Designing a minibinder against a polymerase nucleotidyl transferase domain

The target was a polymerase nucleotidyl transferase domain-containing protein from Alphaproteobacteria, possibly just one domain of it.

Target sequence: MDAQTILAILRSHQAELTEAGVIHAGLFGSAARGESGPGSDIDIDILVEFAPGQPADVFAYAGLKAQVAALLPGRVDVIDRDAMRPAVRSRVLRDLQSAF

The site was mostly helical, comprising target V58, F59, Y61, A62, G63, K65, A66, A69 and A83, with D80 on a strand and P55 in a loop. The binder had 93 residues.

Starting design: SDEEDAALVEEIADLFTDLVDNLPEDREDRADAISEILQKMFKLKGNPAALRRALRKMKKAVDKMDPRLRKDKKAFRKLIRKLEKDVEKLEQQ

Computed backbone of the complex, before any changes:
């Protein structure tokens, strides 16, 4: 599955993700660089940014991770932008392709 | 298949038991562990009976949690009650 298809899926579910507190979502990592392929251990890396005060608790956060993973094939890692150390965030943002 | 669903029920129960017996302090690790359990439960959405079996096993694991973890125990009971209501909605469809 290519990056543009992944981004389109995220956009088509924007209303649901926004209801869960997500204000921005994007693709990074190997899938964003077009380097995903058969045999990769990590297929899809999704960055999310939450509105202030979201997620309300660890269960809401876990639910959001599961919700996004259910939308996409393969192995999906969902990472909160604000949980990243600044150096890691800078590297992630260089690869980032925004869905919304 | 029934065999795949039964195996998934046992996997969910084992993961949940490991989670509550060794509850991570790191919030990201905790969220990831809970997310994995929820994703596997989602695979059982067509089998409410299997989901109810998994939830019963999860309730037993919460009941055995260290009594000193009262807030966490209460939070996991709340999660399980929510999931039980979700399963009831699936049965009505």
């Amino acid at each position: 599955m290519d990056a543009q298809t992944i981004l389109a899926i995220l956009r088509s579910h924007q209303a649901e993700l926004t209801e869960a507190g997500v204000i921005h979502a994007g693709l990074f990592g190997s899938a964003a660089r077009g380097e995903s392929g058969p045999g990769s251990d990590i297929d899809i890396d999704i960055l999310v940014e939450f509105a202030p005060g979201q997620p309300a608790d660890v269960f809401a956060y876990a639910g959001l991770k599961a919700q996004v993973a259910a939308l996409l094939p393969g192995r999906v890692d969902v990472i909160d932008r604000d949980a990243m150390r600044p150096a890691v965030r800078s590297r992630v943002l260089r690869d980032l392709q925004s869905a919304f | 298949s029934d065999e795949e669903d039964a195996a998934l029920v046992e996997e969910i129960a084992d993961l949940f038991t490991d989670l509550v017996d060794n509850l991570p302090e790191d919030r990201e690790d905790r969220a990831d562990a809970i997310s994995e359990i929820l994703q596997k439960m989602f695979k059982l959405k067509g089998n409410p009976a299997a989901l109810r079996r998994a939830l019963r096993k999860m309730k037993k694991a919460v009941d055995k949690m260290d009594p000193r973890l009262r807030k966490d125990k209460k939070a996991f009971r709340k999660l399980i009650r929510k999931l039980e209501k979700d399963v009831e909605k699936l049965e009505q469809q």

Binder helix 2 lay along the site, and helix 4 met target F59. All structures and binding effects here were computed, not measured in experiments. Every swap was made in the binder and compared with the working design, the best one so far.

My read on A31E was a large predicted loss in affinity. Binder A31, on helix 2, had sat against target Y61, A62 and K65, and with glutamate there was no reliable bound structure. Although the lysine offered an opposite charge, the space was probably too tight for glutamate.

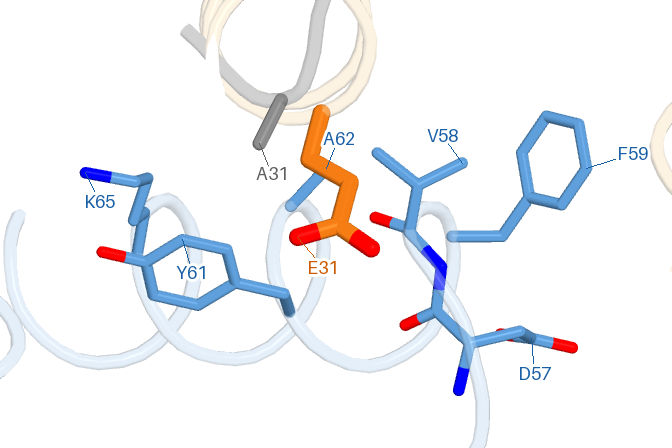
A31E overlaid on the earlier pose near target Y61, A62 and K65, with the old side chain gray, the new one orange and target residues blue. These views use one predicted model apiece and draw its polar contacts as dashes; some don't hold up in repeat predictions, and the text doesn't count them.

The design with S35V and Q39I, modelled against the target, showed a large loss in affinity. On helix 2, S35 had hydrogen-bonded to the backbone of target A62 and A66, while Q39 rested on A66. No dependable pose emerged. Two β-branched side chains may have crowded the target helix or weakened the binder's own.

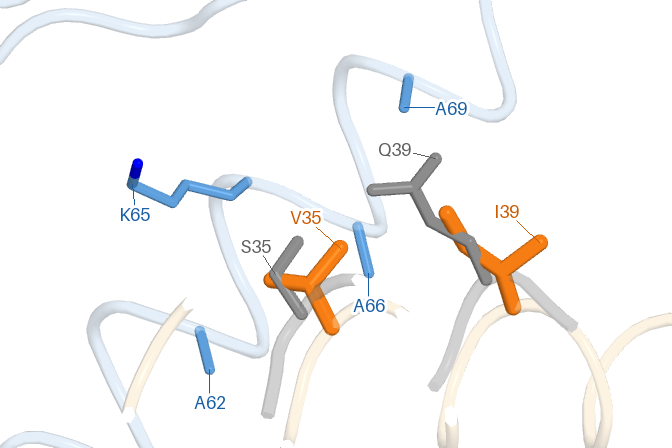
S35V and Q39I with target A62, K65, A66 and A69.

F42Y with F76M, versus the working design, was predicted to be much weaker. F42, on helix 2, had made no lasting target contact, and F76, on helix 4, had leaned on target F59. The variant could not be placed with confidence. Losing a ring beside F59 was a plausible cause, but the swaps were not separated.

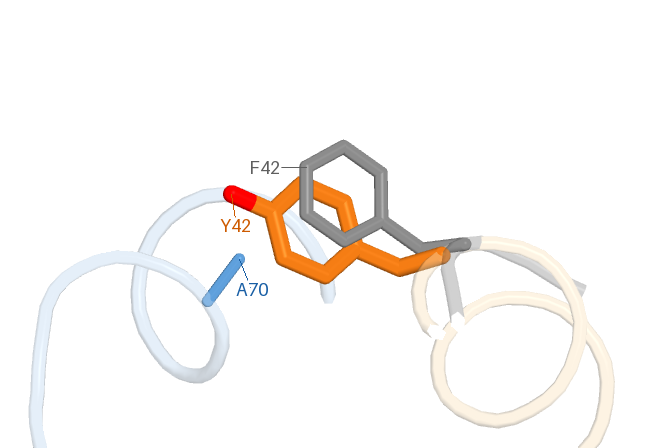
F42Y with target A70.

With L38Q and Q39H, predicted recognition of the target deteriorated sharply. On helix 2, L38 had packed against target A62, whereas glutamine only grazed F59, A62, G63 and A66. H39 extended the old A66 contact to target A69 and A70, but binder I34 lost target V58. A polar amide probably covered this nonpolar patch less well than leucine.

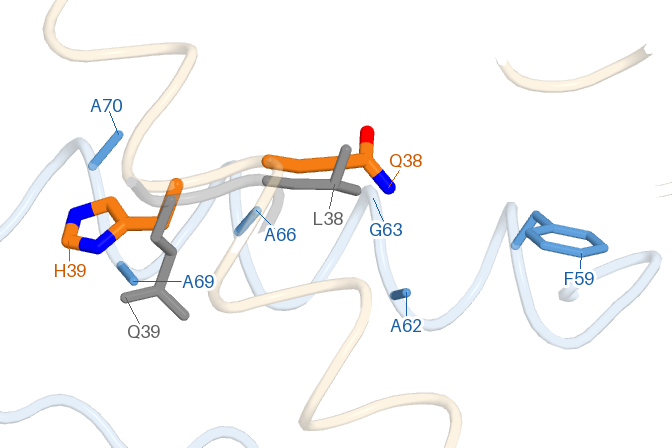
L38Q and Q39H with target F59, A62, G63, A66, A69 and A70.

I read L38E with Q39G as a steep drop in predicted affinity. The original residues had covered target A62 and A66, and their replacements gave no trustworthy pose. Burying a carboxylate against alanine is costly and glycine destabilizes helices, so either could have contributed.

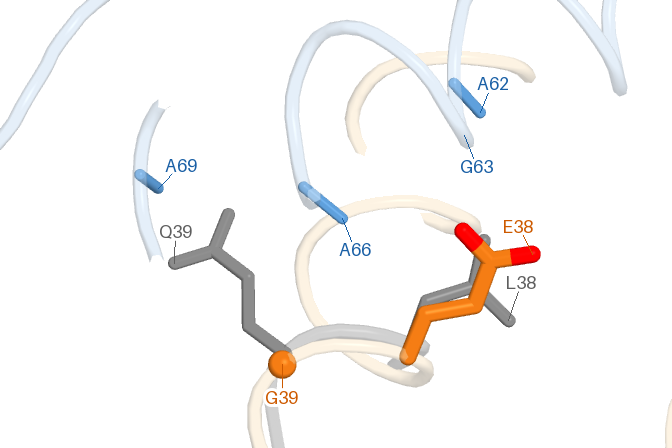
L38E and Q39G overlaid on the earlier pose near target A62, G63, A66 and A69.

The D32E and S35E design also lost heavily in computed affinity. D32, on helix 2, had formed a salt bridge with target K65, and S35 had nestled against A62 and K65. No convincing complex formed. Since D32E kept its charge, I suspected the long acid at the close-fitting position 35, though neither swap was tested alone.

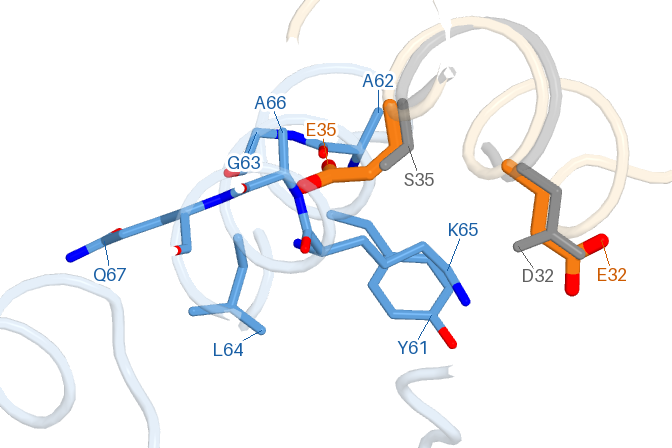
D32E and S35E overlaid on the earlier pose near target A62, K65 and A66.

Against the working design, E28W was much weaker in the model. E28, on helix 2, had touched and hydrogen-bonded to target Y61 while forming a salt bridge with K65. Tryptophan left the binding mode uncertain, probably because it added bulk and removed the charge that paired with the lysine.

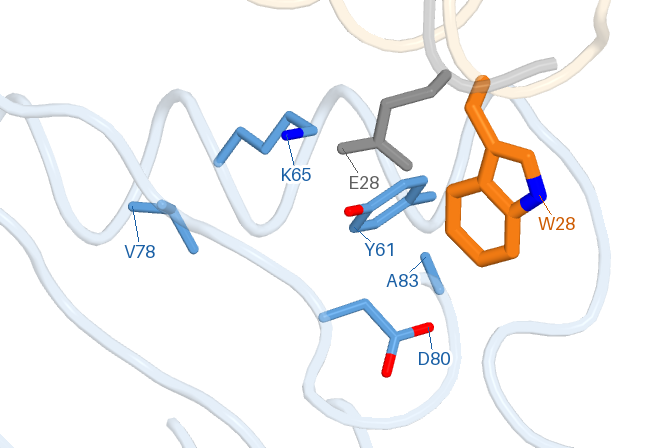
E28W overlaid on the earlier pose near target Y61, K65, D80 and A83.

When A31V was made, expected recognition fell greatly. The snug fit of alanine against target Y61, A62 and K65 gave way to no credible pose. Valine is uncharged and only two carbons larger, which suggested that position 31 was limited by space.

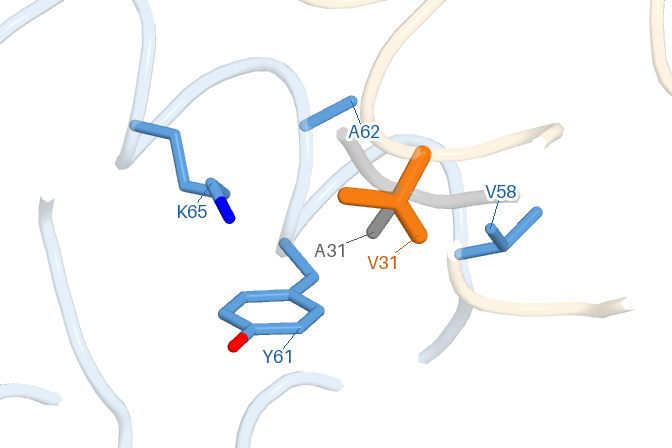
A31V with target V58, Y61, A62 and K65.

My reading of A31S with F76Y was a loss in predicted affinity. S31 kept alanine's contacts with target Y61 and A62 and hydrogen-bonded to K65, while Y76 met target F59 as phenylalanine had. The contacts did not explain the loss, though partly burying a hydroxyl may have cost more than the new bond returned.

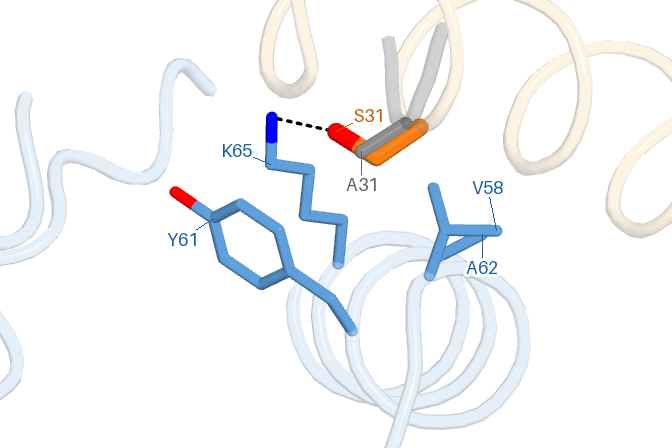
A31S with target V58, Y61, A62 and K65.

The design with D72E and A75S showed a computed gain in affinity and became the working design. Both swaps lay on helix 4. Position 72 had no persistent target contact before or after, and S75 touched target F59 as alanine had. The contacts offered no explanation, and neither swap could be credited alone.

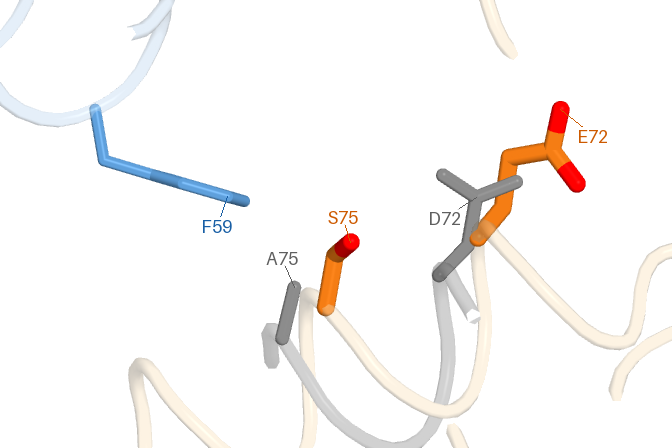
D72E and A75S with target F59.

R27W with L38H, set against this working design, was predicted to be far weaker. On helix 2, R27 had rested on target Y61, and tryptophan spread over D57, V58 and Y61. H38 met target A66 instead of leucine's partner, A62. The wider contact at 27 did not save the pair, perhaps because a polar residue again sat at 38.

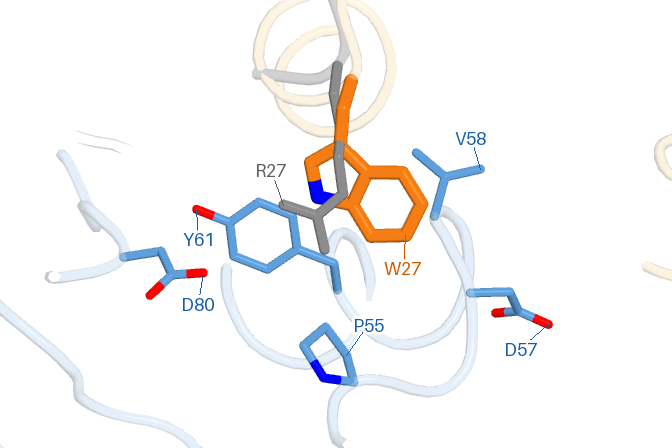
R27W with target P55, D57, V58, Y61 and D80.

With S35A, predicted recognition improved, and the swap was carried forward. Alanine gave up serine's hydrogen bonds to the backbone of target A62 and A66 but still fitted against A62 and K65. A small, nonpolar, helix-favoring residue apparently suited this close approach better, consistent with the losses in designs carrying valine or glutamate here.

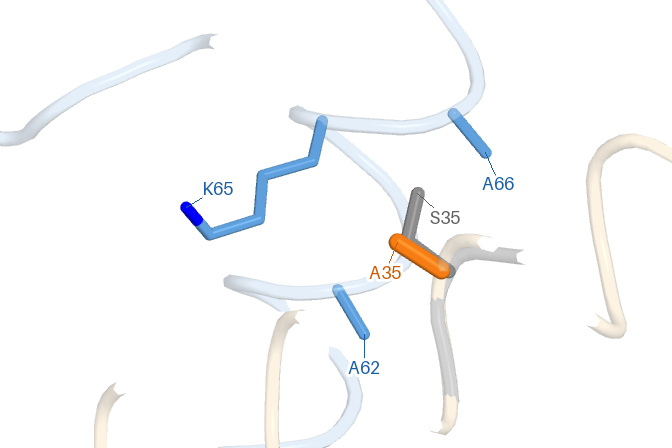
S35A with target A62, K65 and A66.

I read F42N with L79F as a gain in predicted affinity, and both swaps joined the working design. F42 had by then settled against target A66 and A70, whereas asparagine only brushed A66. On helix 4, F79 kept leucine's contact with target F59. Ring-to-ring packing may have helped, but neither swap was isolated.

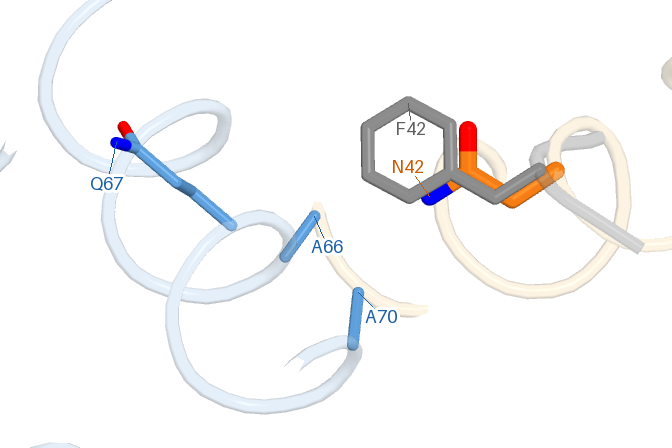
F42N with target A66, Q67 and A70.

F76Y, modelled on its own, left affinity about the same and was not kept. Either ring lay against target F59, so the hydroxyl seemed tolerated. This pointed to A31S as the likelier cause of the earlier paired loss, although the background had since changed.

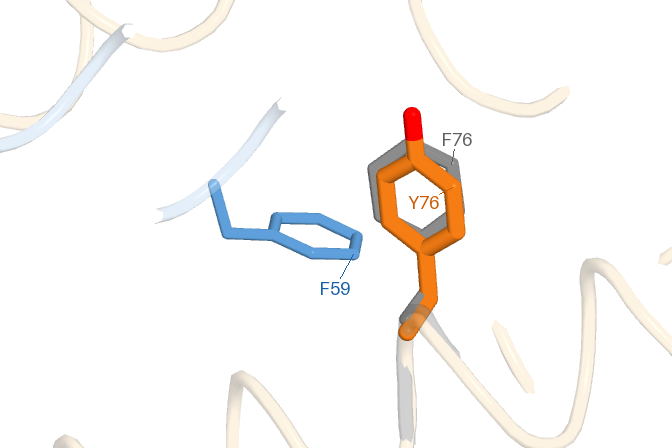
F76Y with target F59.

E28M with N42L, compared with the working design, was much weaker by prediction. Methionine still touched target Y61 but lost glutamate's hydrogen bond to it, the K65 salt bridge and a contact with A83. L42, like asparagine, only skimmed the target. Binder R30 also lost target V58, and binder L38 lost A66. The missing polar interactions at 28 seemed the likeliest cause.

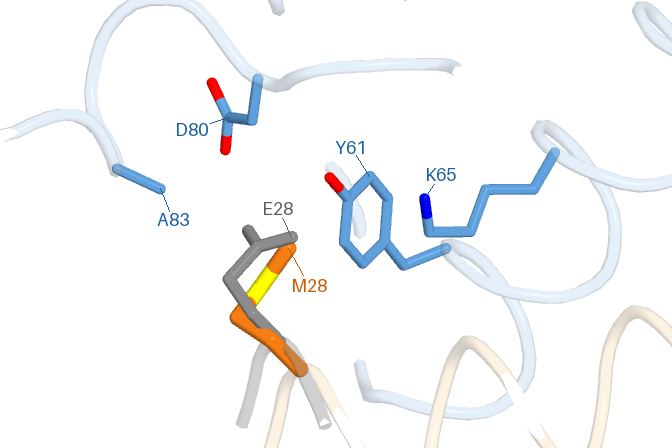
E28M with target Y61, K65, D80 and A83.

When R27Q and E28Q were made, predicted recognition deteriorated greatly. Q27 touched target V58, as R27 did at this stage. Q28 kept the hydrogen bond and packing with target Y61 but lost K65 and A83, while binder L38 and Q39 lost target A66 and A69, respectively. Because glutamine nearly matches glutamate in shape, this suggested that the charge mattered, though R27Q may have contributed.

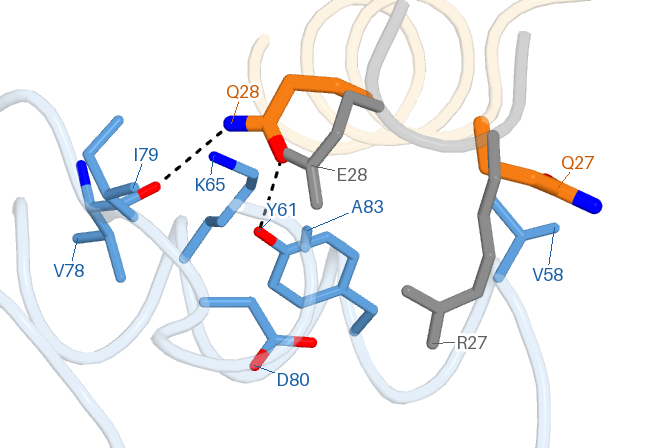
R27Q and E28Q with target V58, Y61, K65 and A83.

The best design overall carried S35A, F42N, D72E, A75S and L79F. It was predicted to bind far better than the start, with a confidently modelled interface.

Final design: SDEEDAALVEEIADLFTDLVDNLPEDREDRADAIAEILQKMNKLKGNPAALRRALRKMKKAVDKMDPRLRKEKKSFRKFIRKLEKDVEKLEQQ

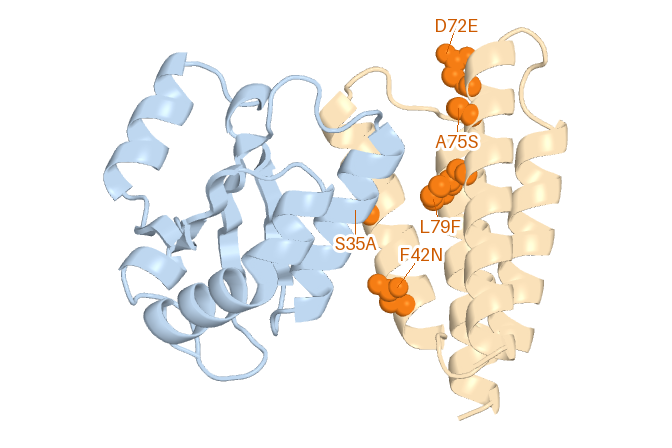
The final complex, with the target pale blue, the binder pale orange and side chains that differ from the start as orange spheres.

The predictions favored a binder helix lying close along the target's alanine-rich face, with two acids, E28 and D32, paired with target K65 and E28 also hydrogen-bonded to Y61. Binder positions 31 and 35 did best as alanine, fitted around target Y61, A62 and K65. Nonpolar I34 and L38 covered target V58, F59, A62 and A66, flanked by binder R27 and R30 on V58 and Q39 on A66 and A69. On helix 4, S75, an aromatic residue at 76 and F79 gathered around target F59.

The predictions argued against removing the charge at 28, enlarging 31 or 35, or putting polar residues at 38, though much of that evidence came from paired swaps. An extra hydrogen bond or a wider contact did not by itself mark a better design.